Researcher: The target is a DUF4926 domain-containing protein from Micrococcales, and the binder is a nanobody. Each chain is numbered straight through from its first residue.
Target: MADLQRGDEVIAVQDISVGIFSSVPKGTRGVVTDTSGFFTTQYTVSFENGQKAENVDGNAIRAI
Starting nanobody: QVQLVESGGGLVQAGGSLRLSCAASGATISTFTMTWFRQAPGKEREFVAAVMVSTGFITYLPSVKGRFTISRDNAKNTVYLQMSSLKPEDTAVYYCGGRDPAEPYENGRYRYWGQGTQVTVSS

In silico complex, binder last:
Amino acid sequence: MADLQRGDEVIAVQDISVGIFSSVPKGTRGVVTDTSGFFTTQYTVSFENGQKAENVDGNAIRAI
Amino acid sequence: QVQLVESGGGLVQAGGSLRLSCAASGATISTFTMTWFRQAPGKEREFVAAVMVSTGFITYLPSVKGRFTISRDNAKNTVYLQMSSLKPEDTAVYYCGGRDPAEPYENGRYRYWGQGTQVTVSS
Repeated sequence: MADLQRGDEVIAVQDISVGIFSSVPKGTRGVVTDTSGFFTTQYTVSFENGQKAENVDGNAIRAI
Repeated sequence: QVQLVESGGGLVQAGGSLRLSCAASGATISTFTMTWFRQAPGKEREFVAAVMVSTGFITYLPSVKGRFTISRDNAKNTVYLQMSSLKPEDTAVYYCGGRDPAEPYENGRYRYWGQGTQVTVSS
């Protein structure tokens, strides 16, 4: 399983919640804009639907 | 072998403008996702802007949105970053990067990076 890096184009492989009224649907494409996490890697992704998702787990996205 | 070469950096006063260029050779970058990153002394490399090949979607770091514009000139095989309303906190080495989405991700490294160009914004 390859590690995701900033600049990688990705696709959501599940719905990703970004607020109580907002989500990124499965299948939406985006760009990894940041990586973080001292215990597990978390990702920030800017998605095509205009949503910015923070603290995204690597299992929720896949490189394309 | 793909080469990305940044240019256009320099010293500029706050409020000023610069246009960075990323000229590519060895591949046609019209099919790449192209990005700009920057790294200031003592800080981690920071995403600045990207243009995705799949839809032409453009996204920016929030602190530069409205001030910076990424664009692509396919005839010149070049990506630009137009920077305006520059601030001292924009001081950094700016790098362009490219990824050909047709290359298999699991073959390890397949992203291309330039050498960087220094942007210094004085107050």
All the structures and effects discussed here are computed by models, and no experiment has tested any of them. The first candidate carries P101V/P104E, both in CDR3. Describe its binding consequence.

Modeller: Decline, by prediction. The starting design stays the incumbent. Both substitutions take away a proline, which holds the backbone stiff; valine puts a greasy branched side chain at 101, and glutamate puts a negative charge at 104. The model gives no dependable placement on the target for either version, so no contact explains the drop, and the pair cannot say which change matters.

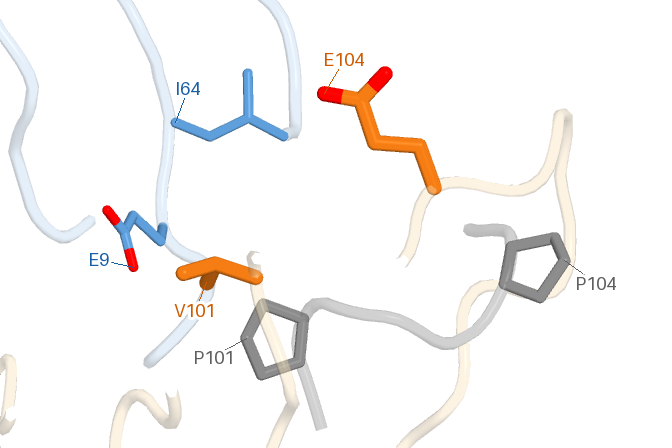
P101V/P104E, with the old side chains in gray, the new ones in orange and target residues E9 and I64 in blue. Only one of the repeated predictions is pictured each time, with dashes for its possible hydrogen bonds; some don't hold up in repeat predictions, and the text doesn't count them.

Researcher: The next candidate is T33Y/M52H, one substitution in CDR1 and one in CDR2. What is the likely effect?

Modeller: Likely a loss in binding, so the incumbent is unchanged. T33Y replaces a small side chain with a large aromatic one. M52H replaces a flexible, oily side chain with a polar ring. Either could suit a surface badly, but the binder's position is uncertain before and after, and nothing here separates the two.

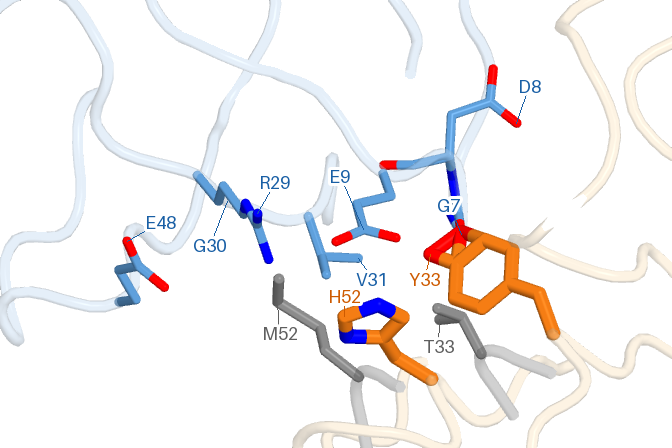
T33Y/M52H, drawn with target residues G7, D8, E9, R29, G30, V31 and E48.

Researcher: Now M52H/V53G, two neighbours in CDR2. I was wondering whether you might tell me if this makes the binder a weaker one.

Modeller: Yes, a weaker binder is predicted, and the incumbent holds. Histidine again replaces the methionine, while glycine strips the side chain from 53 and lets the backbone flex more. That added looseness is one possible cause. M52H has now been in two losing pairs, which is suggestive, but it has not been tried alone, and there are no trustworthy contacts to consult.

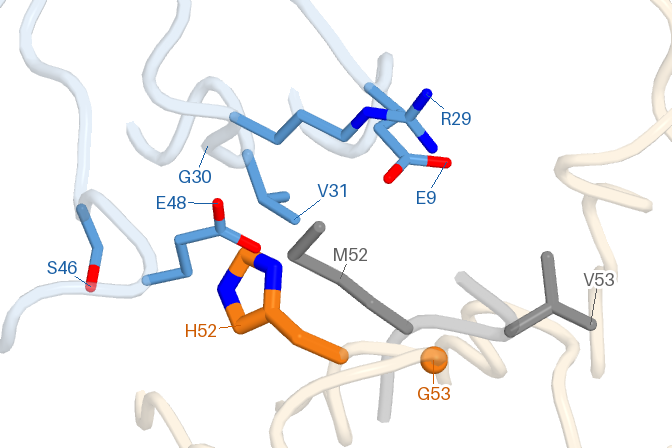
M52H/V53G, drawn with target residues E9, R29, G30, V31, S46 and E48.

Researcher: Does predicted binding survive T33S/T59I intact? The first is in CDR1, the second in CDR2.

Modeller: No, it is expected to weaken, and the starting design remains the incumbent. T33S is a gentle change: the hydroxyl stays and a methyl group goes. T59I is bolder, trading a hydroxyl for a larger, fully greasy side chain. The bulk of isoleucine may be the problem, though the pair leaves that open and the modelled placement is too unsure to settle it.

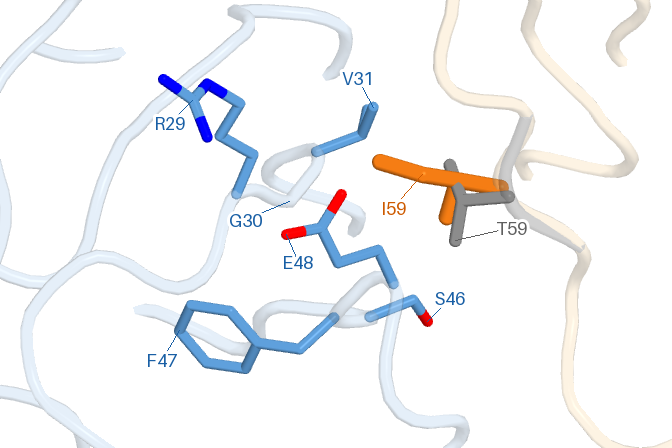
T59I, with the old binder laid onto the new pose and target residues R29, G30, V31, S46, F47 and E48 drawn.

Researcher: Next is F57R/Y105R, which puts an arginine in CDR2 and another in CDR3. A verdict on the consequence?

Modeller: Decline, as modelled. Neither substitution is carried forward. Each swaps a flat aromatic side chain for a long, positively charged one, so the loops lose two rings that could cover greasy surface. That loss may be what costs the candidate, but without a settled pose it is only an inference, and the two positions cannot be told apart.

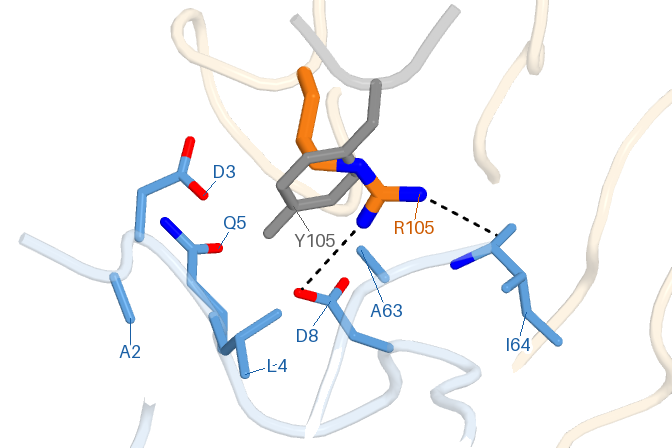
Y105R, drawn with target residues A2, D3, L4, Q5, D8, A63 and I64.

Researcher: What is the likely effect of A50P/S54T, both in CDR2?

Modeller: Likely a loss in binding, and the incumbent stays as it is. S54T only adds a methyl group beside the hydroxyl. A50P is the more drastic change, because proline restricts the backbone and cannot offer a backbone NH for hydrogen bonding. A distorted CDR2 would fit the result, but the contacts are undetermined and S54T is not excluded.

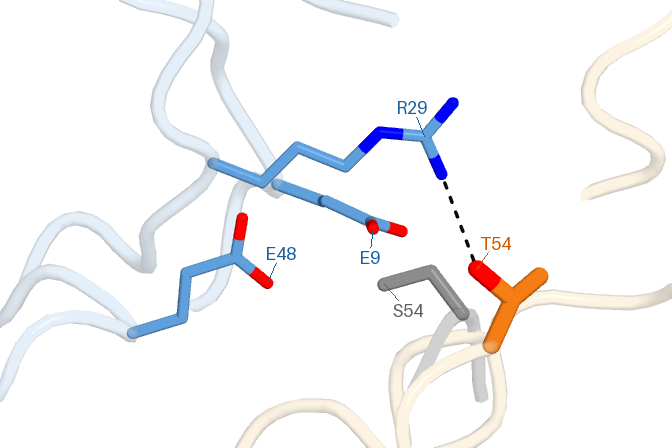
S54T, drawn with target residues E9, R29 and E48.

Researcher: T35W/R111Q pairs a CDR1 change with a CDR3 change. Does this make the binder weaker?

Modeller: Not weaker, just about equivalent by prediction, so it does not displace the incumbent. Tryptophan is far larger than threonine, and glutamine gives up arginine's positive charge while staying polar. Two sizeable changes with no net effect could mean that neither position matters much, or that a gain and a loss cancel. No reliable contacts exist to choose between those readings.

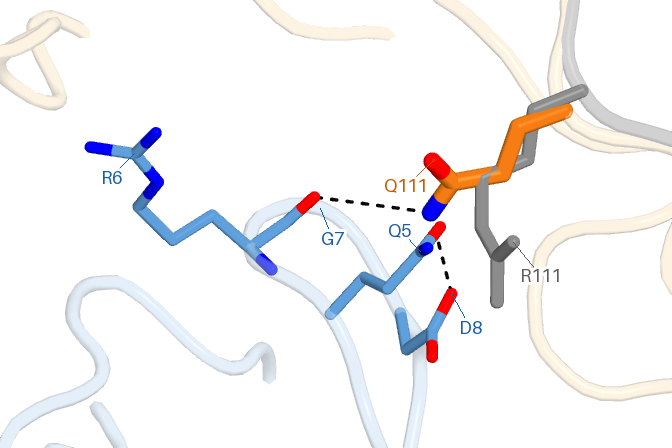
R111Q, drawn with target residues Q5, R6, G7 and D8.

Researcher: Does predicted binding survive F57Y/Y105F intact? One hydroxyl is gained in CDR2 and one is lost in CDR3.

Modeller: Yes, roughly intact, with no improvement to carry forward. Both positions keep an aromatic ring, and only the hydroxyls change. Set beside the weaker F57R/Y105R candidate, this suggests that the ring counts for more than the hydroxyl at one or both positions. The interface itself is still unresolved in the model.

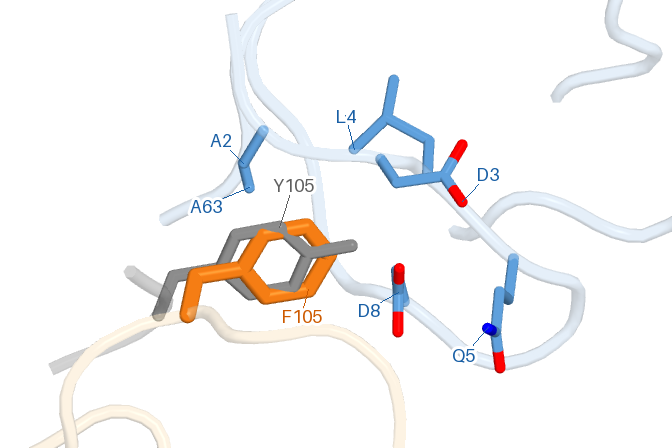
Y105F, drawn with target residues A2, D3, L4, Q5, D8 and A63.

Researcher: T55H is a single substitution in CDR2. One word?

Modeller: Decline, as predicted, and the starting design is still the incumbent. Histidine is larger than threonine and brings an aromatic ring that can hydrogen-bond. Because it is tried alone, the drop belongs to it, at least in this background. Why it hurts is unclear, since the model does not place either version with confidence.

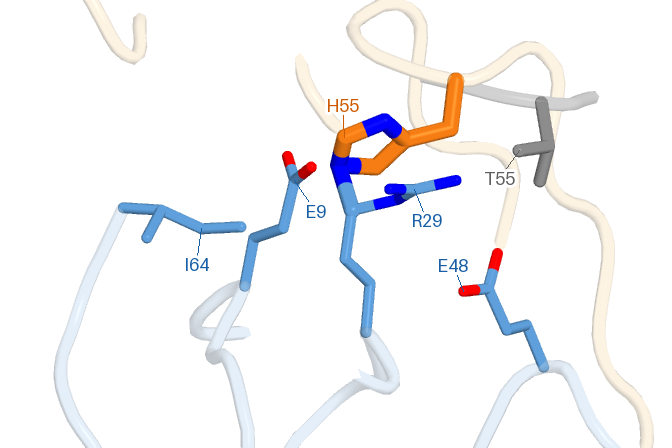
T55H, drawn with target residues E9, R29, E48 and I64.

Researcher: Now T59A/E106S, shrinking a CDR2 side chain and removing a negative charge from CDR3. What is the likely effect?

Modeller: Likely a gain in binding. Both substitutions are carried forward, and this candidate becomes the incumbent. The model now settles on a placement: A59 rests against the target's V31, while S106 makes only marginal contact with the target's I64. A small, nonpolar alanine is a natural neighbour for valine, which may be part of the gain. E106S arrives at the same time, however, so the credit stays shared.

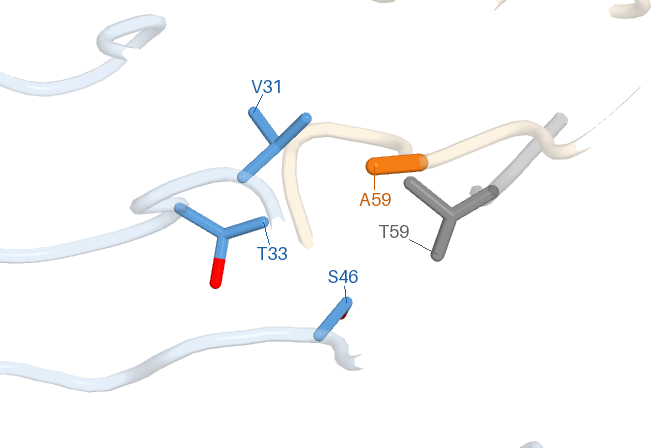
T59A, drawn with target residues V31, T33 and S46.

Researcher: T55H again, this time on the new incumbent. Is it a weaker binder?

Modeller: Yes, weaker by prediction, so T55 stays. In the incumbent, T55 has no lasting contact with the target, so the substitution gives up nothing visible there. With histidine in place, though, the model loses its firm placement of the nanobody. The contacts do not show why.

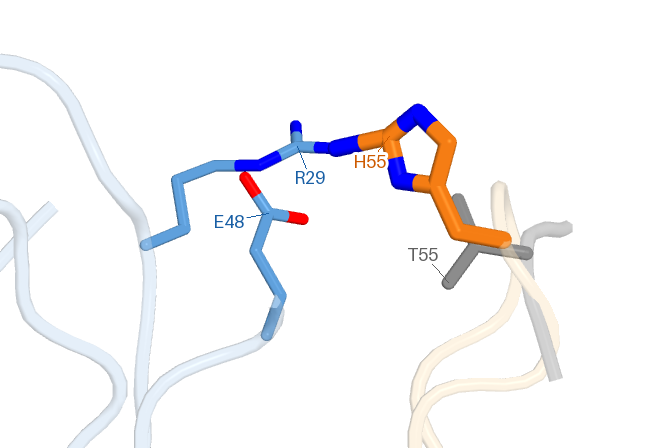
T55H on the updated incumbent, drawn with target residues R29 and E48.

Researcher: Does predicted binding survive M52A/G108R intact, with one change in CDR2 and one in CDR3?

Modeller: No, it is expected to weaken greatly, and the incumbent is kept. Before the change, M52 lies against the target's E9, R29 and G30, and the backbone of G108 hydrogen-bonds with the backbone of E9. Afterwards neither contact can be placed reliably. Alanine is too short to cover what methionine covers, and arginine brings bulk to a spot where glycine has no side chain at all. Either could account for the fall, and the pair does not isolate one.

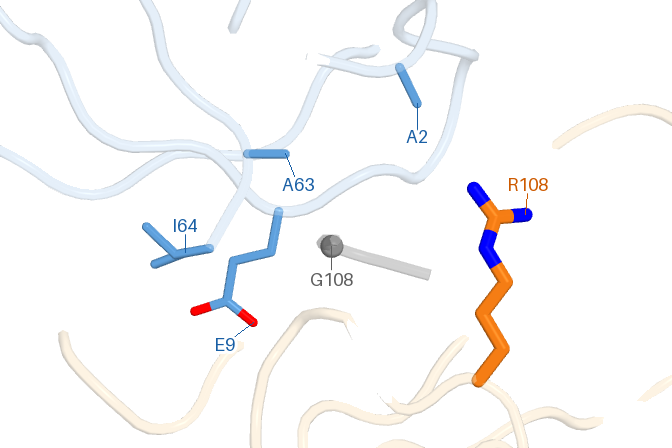
G108R, with the variant laid onto the earlier design's pose and target residues A2, E9, A63 and I64 drawn.

Researcher: The next candidate is I58T, a single substitution in CDR2. A verdict on its consequence?

Modeller: Improvement, by prediction. I58T is carried forward and the candidate becomes the incumbent. Position 58 has no lasting contact with the target before or after, so the interface does not explain the gain. Threonine is smaller and more polar than isoleucine, and may simply sit more comfortably on a loop position that the target leaves uncovered.

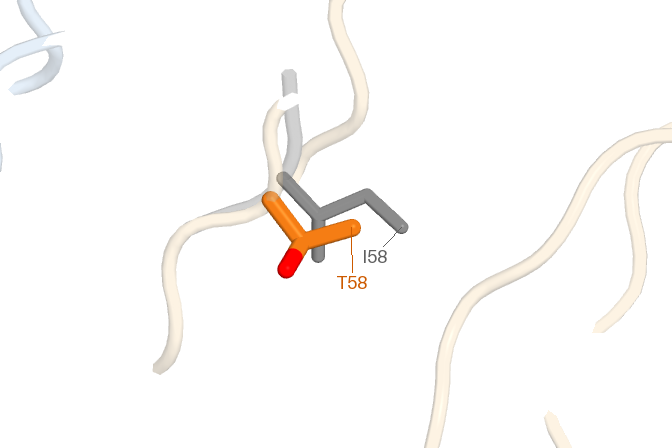
I58T, where no target residue is close enough to be drawn.

Researcher: T55H/P104E brings back two substitutions seen before, now together on the current incumbent. What is the likely effect?

Modeller: Likely a gain in binding, and both are carried forward into a new incumbent. T55 had no steady contact; H55 now hydrogen-bonds to the target's E48, a sensible match between a polar ring and an acidic residue. Position 104 touches nothing steadily before or after. Elsewhere, P62 gains contact with the target's D34, while Y110 loses its packing against G7. T55H alone was predicted to hurt twice, in earlier backgrounds, so the histidine cannot be given sole credit.

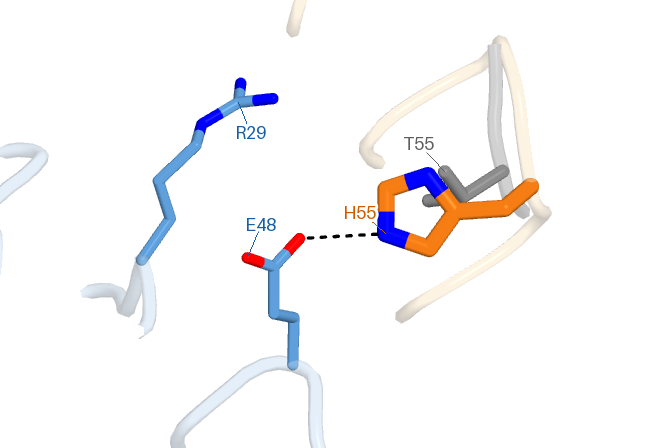
T55H from the T55H/P104E candidate, drawn with target residues R29 and E48.

Researcher: Now R109D in CDR3, which turns a positive charge into a negative one. Does it make the binder weaker?

Modeller: Yes, much weaker as modelled, so R109 stays in the incumbent. That arginine lies along the target's Q5 and D8 and forms a salt bridge with D8. Aspartate is shorter and carries the same charge as D8, so attraction probably becomes repulsion. The confident placement disappears too. As a single substitution, this ties the loss directly to position 109.

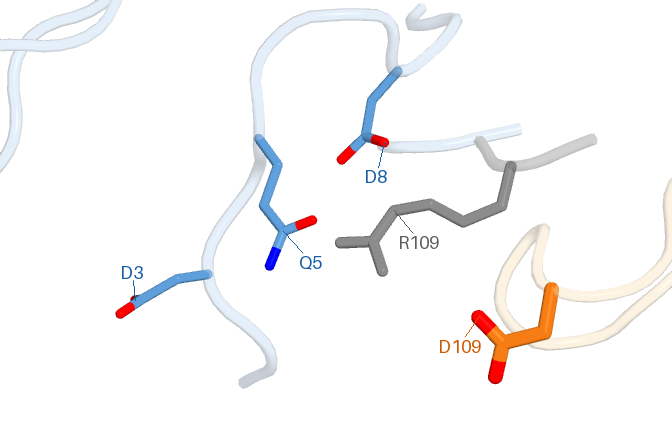
R109D, with the variant laid onto the earlier design's pose and target residues D3, Q5 and D8 drawn.

Researcher: Does predicted binding survive A59T intact? It restores the original threonine in CDR2.

Modeller: No, it is expected to weaken greatly, and A59 is retained. On paper T59 gains: it still touches the target's V31, adds T33, and hydrogen-bonds to S46. But three neighbouring contacts vanish: F47 with the target's T33, A50 with V31, and P62 with D34. The larger side chain may push its neighbours out of place, costing more than the new hydrogen bond returns.

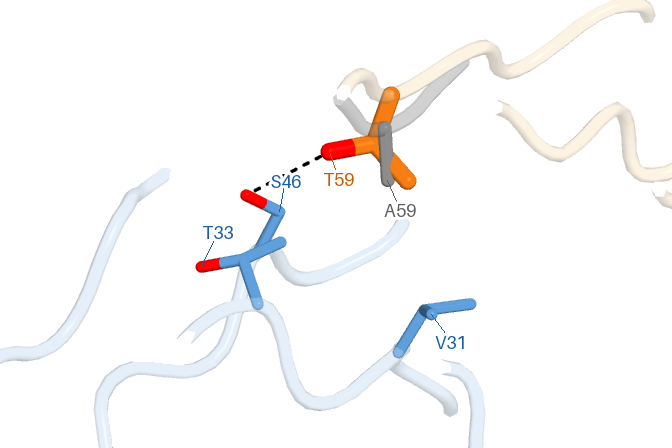
A59T, drawn with target residues V31, T33 and S46.

Researcher: Which design is best overall, and how does it differ from the start?

Modeller: The incumbent from T55H/P104E is the best. It carries T55H, I58T, T59A, P104E and E106S, is predicted to bind far better than the starting design, and has a confidently modelled interface.
Final nanobody: QVQLVESGGGLVQAGGSLRLSCAASGATISTFTMTWFRQAPGKEREFVAAVMVSHGFTAYLPSVKGRFTISRDNAKNTVYLQMSSLKPEDTAVYYCGGRDPAEEYSNGRYRYWGQGTQVTVSS

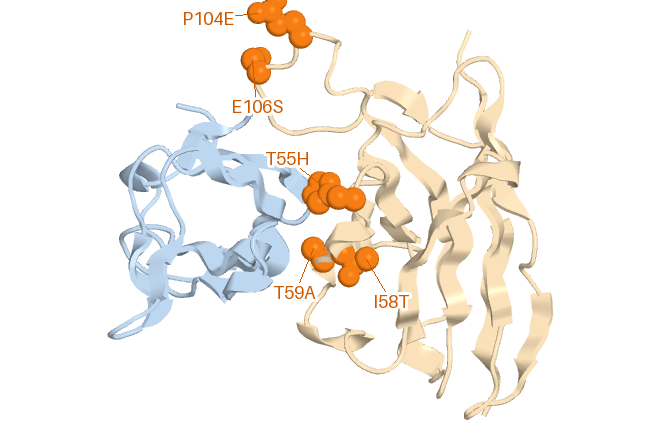
The whole final complex, with the target in pale blue, the binder in pale orange and the side chains that differ from the start as orange spheres.

Researcher: So what does this target want from a binder?

Modeller: The predictions favor matching its charges and fitting closely around V31. In CDR3, R109 pairs with the target's D8, and R99 forms a salt bridge with E9 while its side chain also hydrogen-bonds to the backbone of I64. In the framework, E46 answers the target's R6. Position 109 has the clearest evidence: keep it positive, and avoid an acid there.

Around V31, the model favors small, nonpolar side chains at 50 and 59, with F47 alongside. Alanine is the best choice seen at 59: threonine is much worse in the final background, and isoleucine lost in a pair. Proline at 50 also lost, again in a pair.

M52 spans E9, R29, G30 and E48, which suits a long, flexible, greasy side chain. Histidine and alanine there appeared only in losing pairs, so the case for methionine is strong but not isolated. F57 covers S46, F47 and E48; an aromatic ring looks right, since tyrosine was tolerated and arginine was not, each in a pair.

T33 hydrogen-bonds with E9 and R29, and neither tyrosine nor serine helped in the pairs tried. G108 meets E9 and I64 through its backbone alone, so a bulky side chain there is a risk, though G108R was tested only alongside M52A. Y110 reaches the backbone of G7 with its side chain, L61 rests on R6 and P62 on D34; none of these three has been varied.

H55 comes with a caution. Its hydrogen bond to E48 looks useful in the final design, yet the same substitution alone was predicted to hurt in two earlier backgrounds. I58T is a reminder of another kind: a position that never steadily touches the target can still shift the prediction. A substitution is best judged in the background where it will be used, and a new contact is worth having only if its neighbours keep theirs.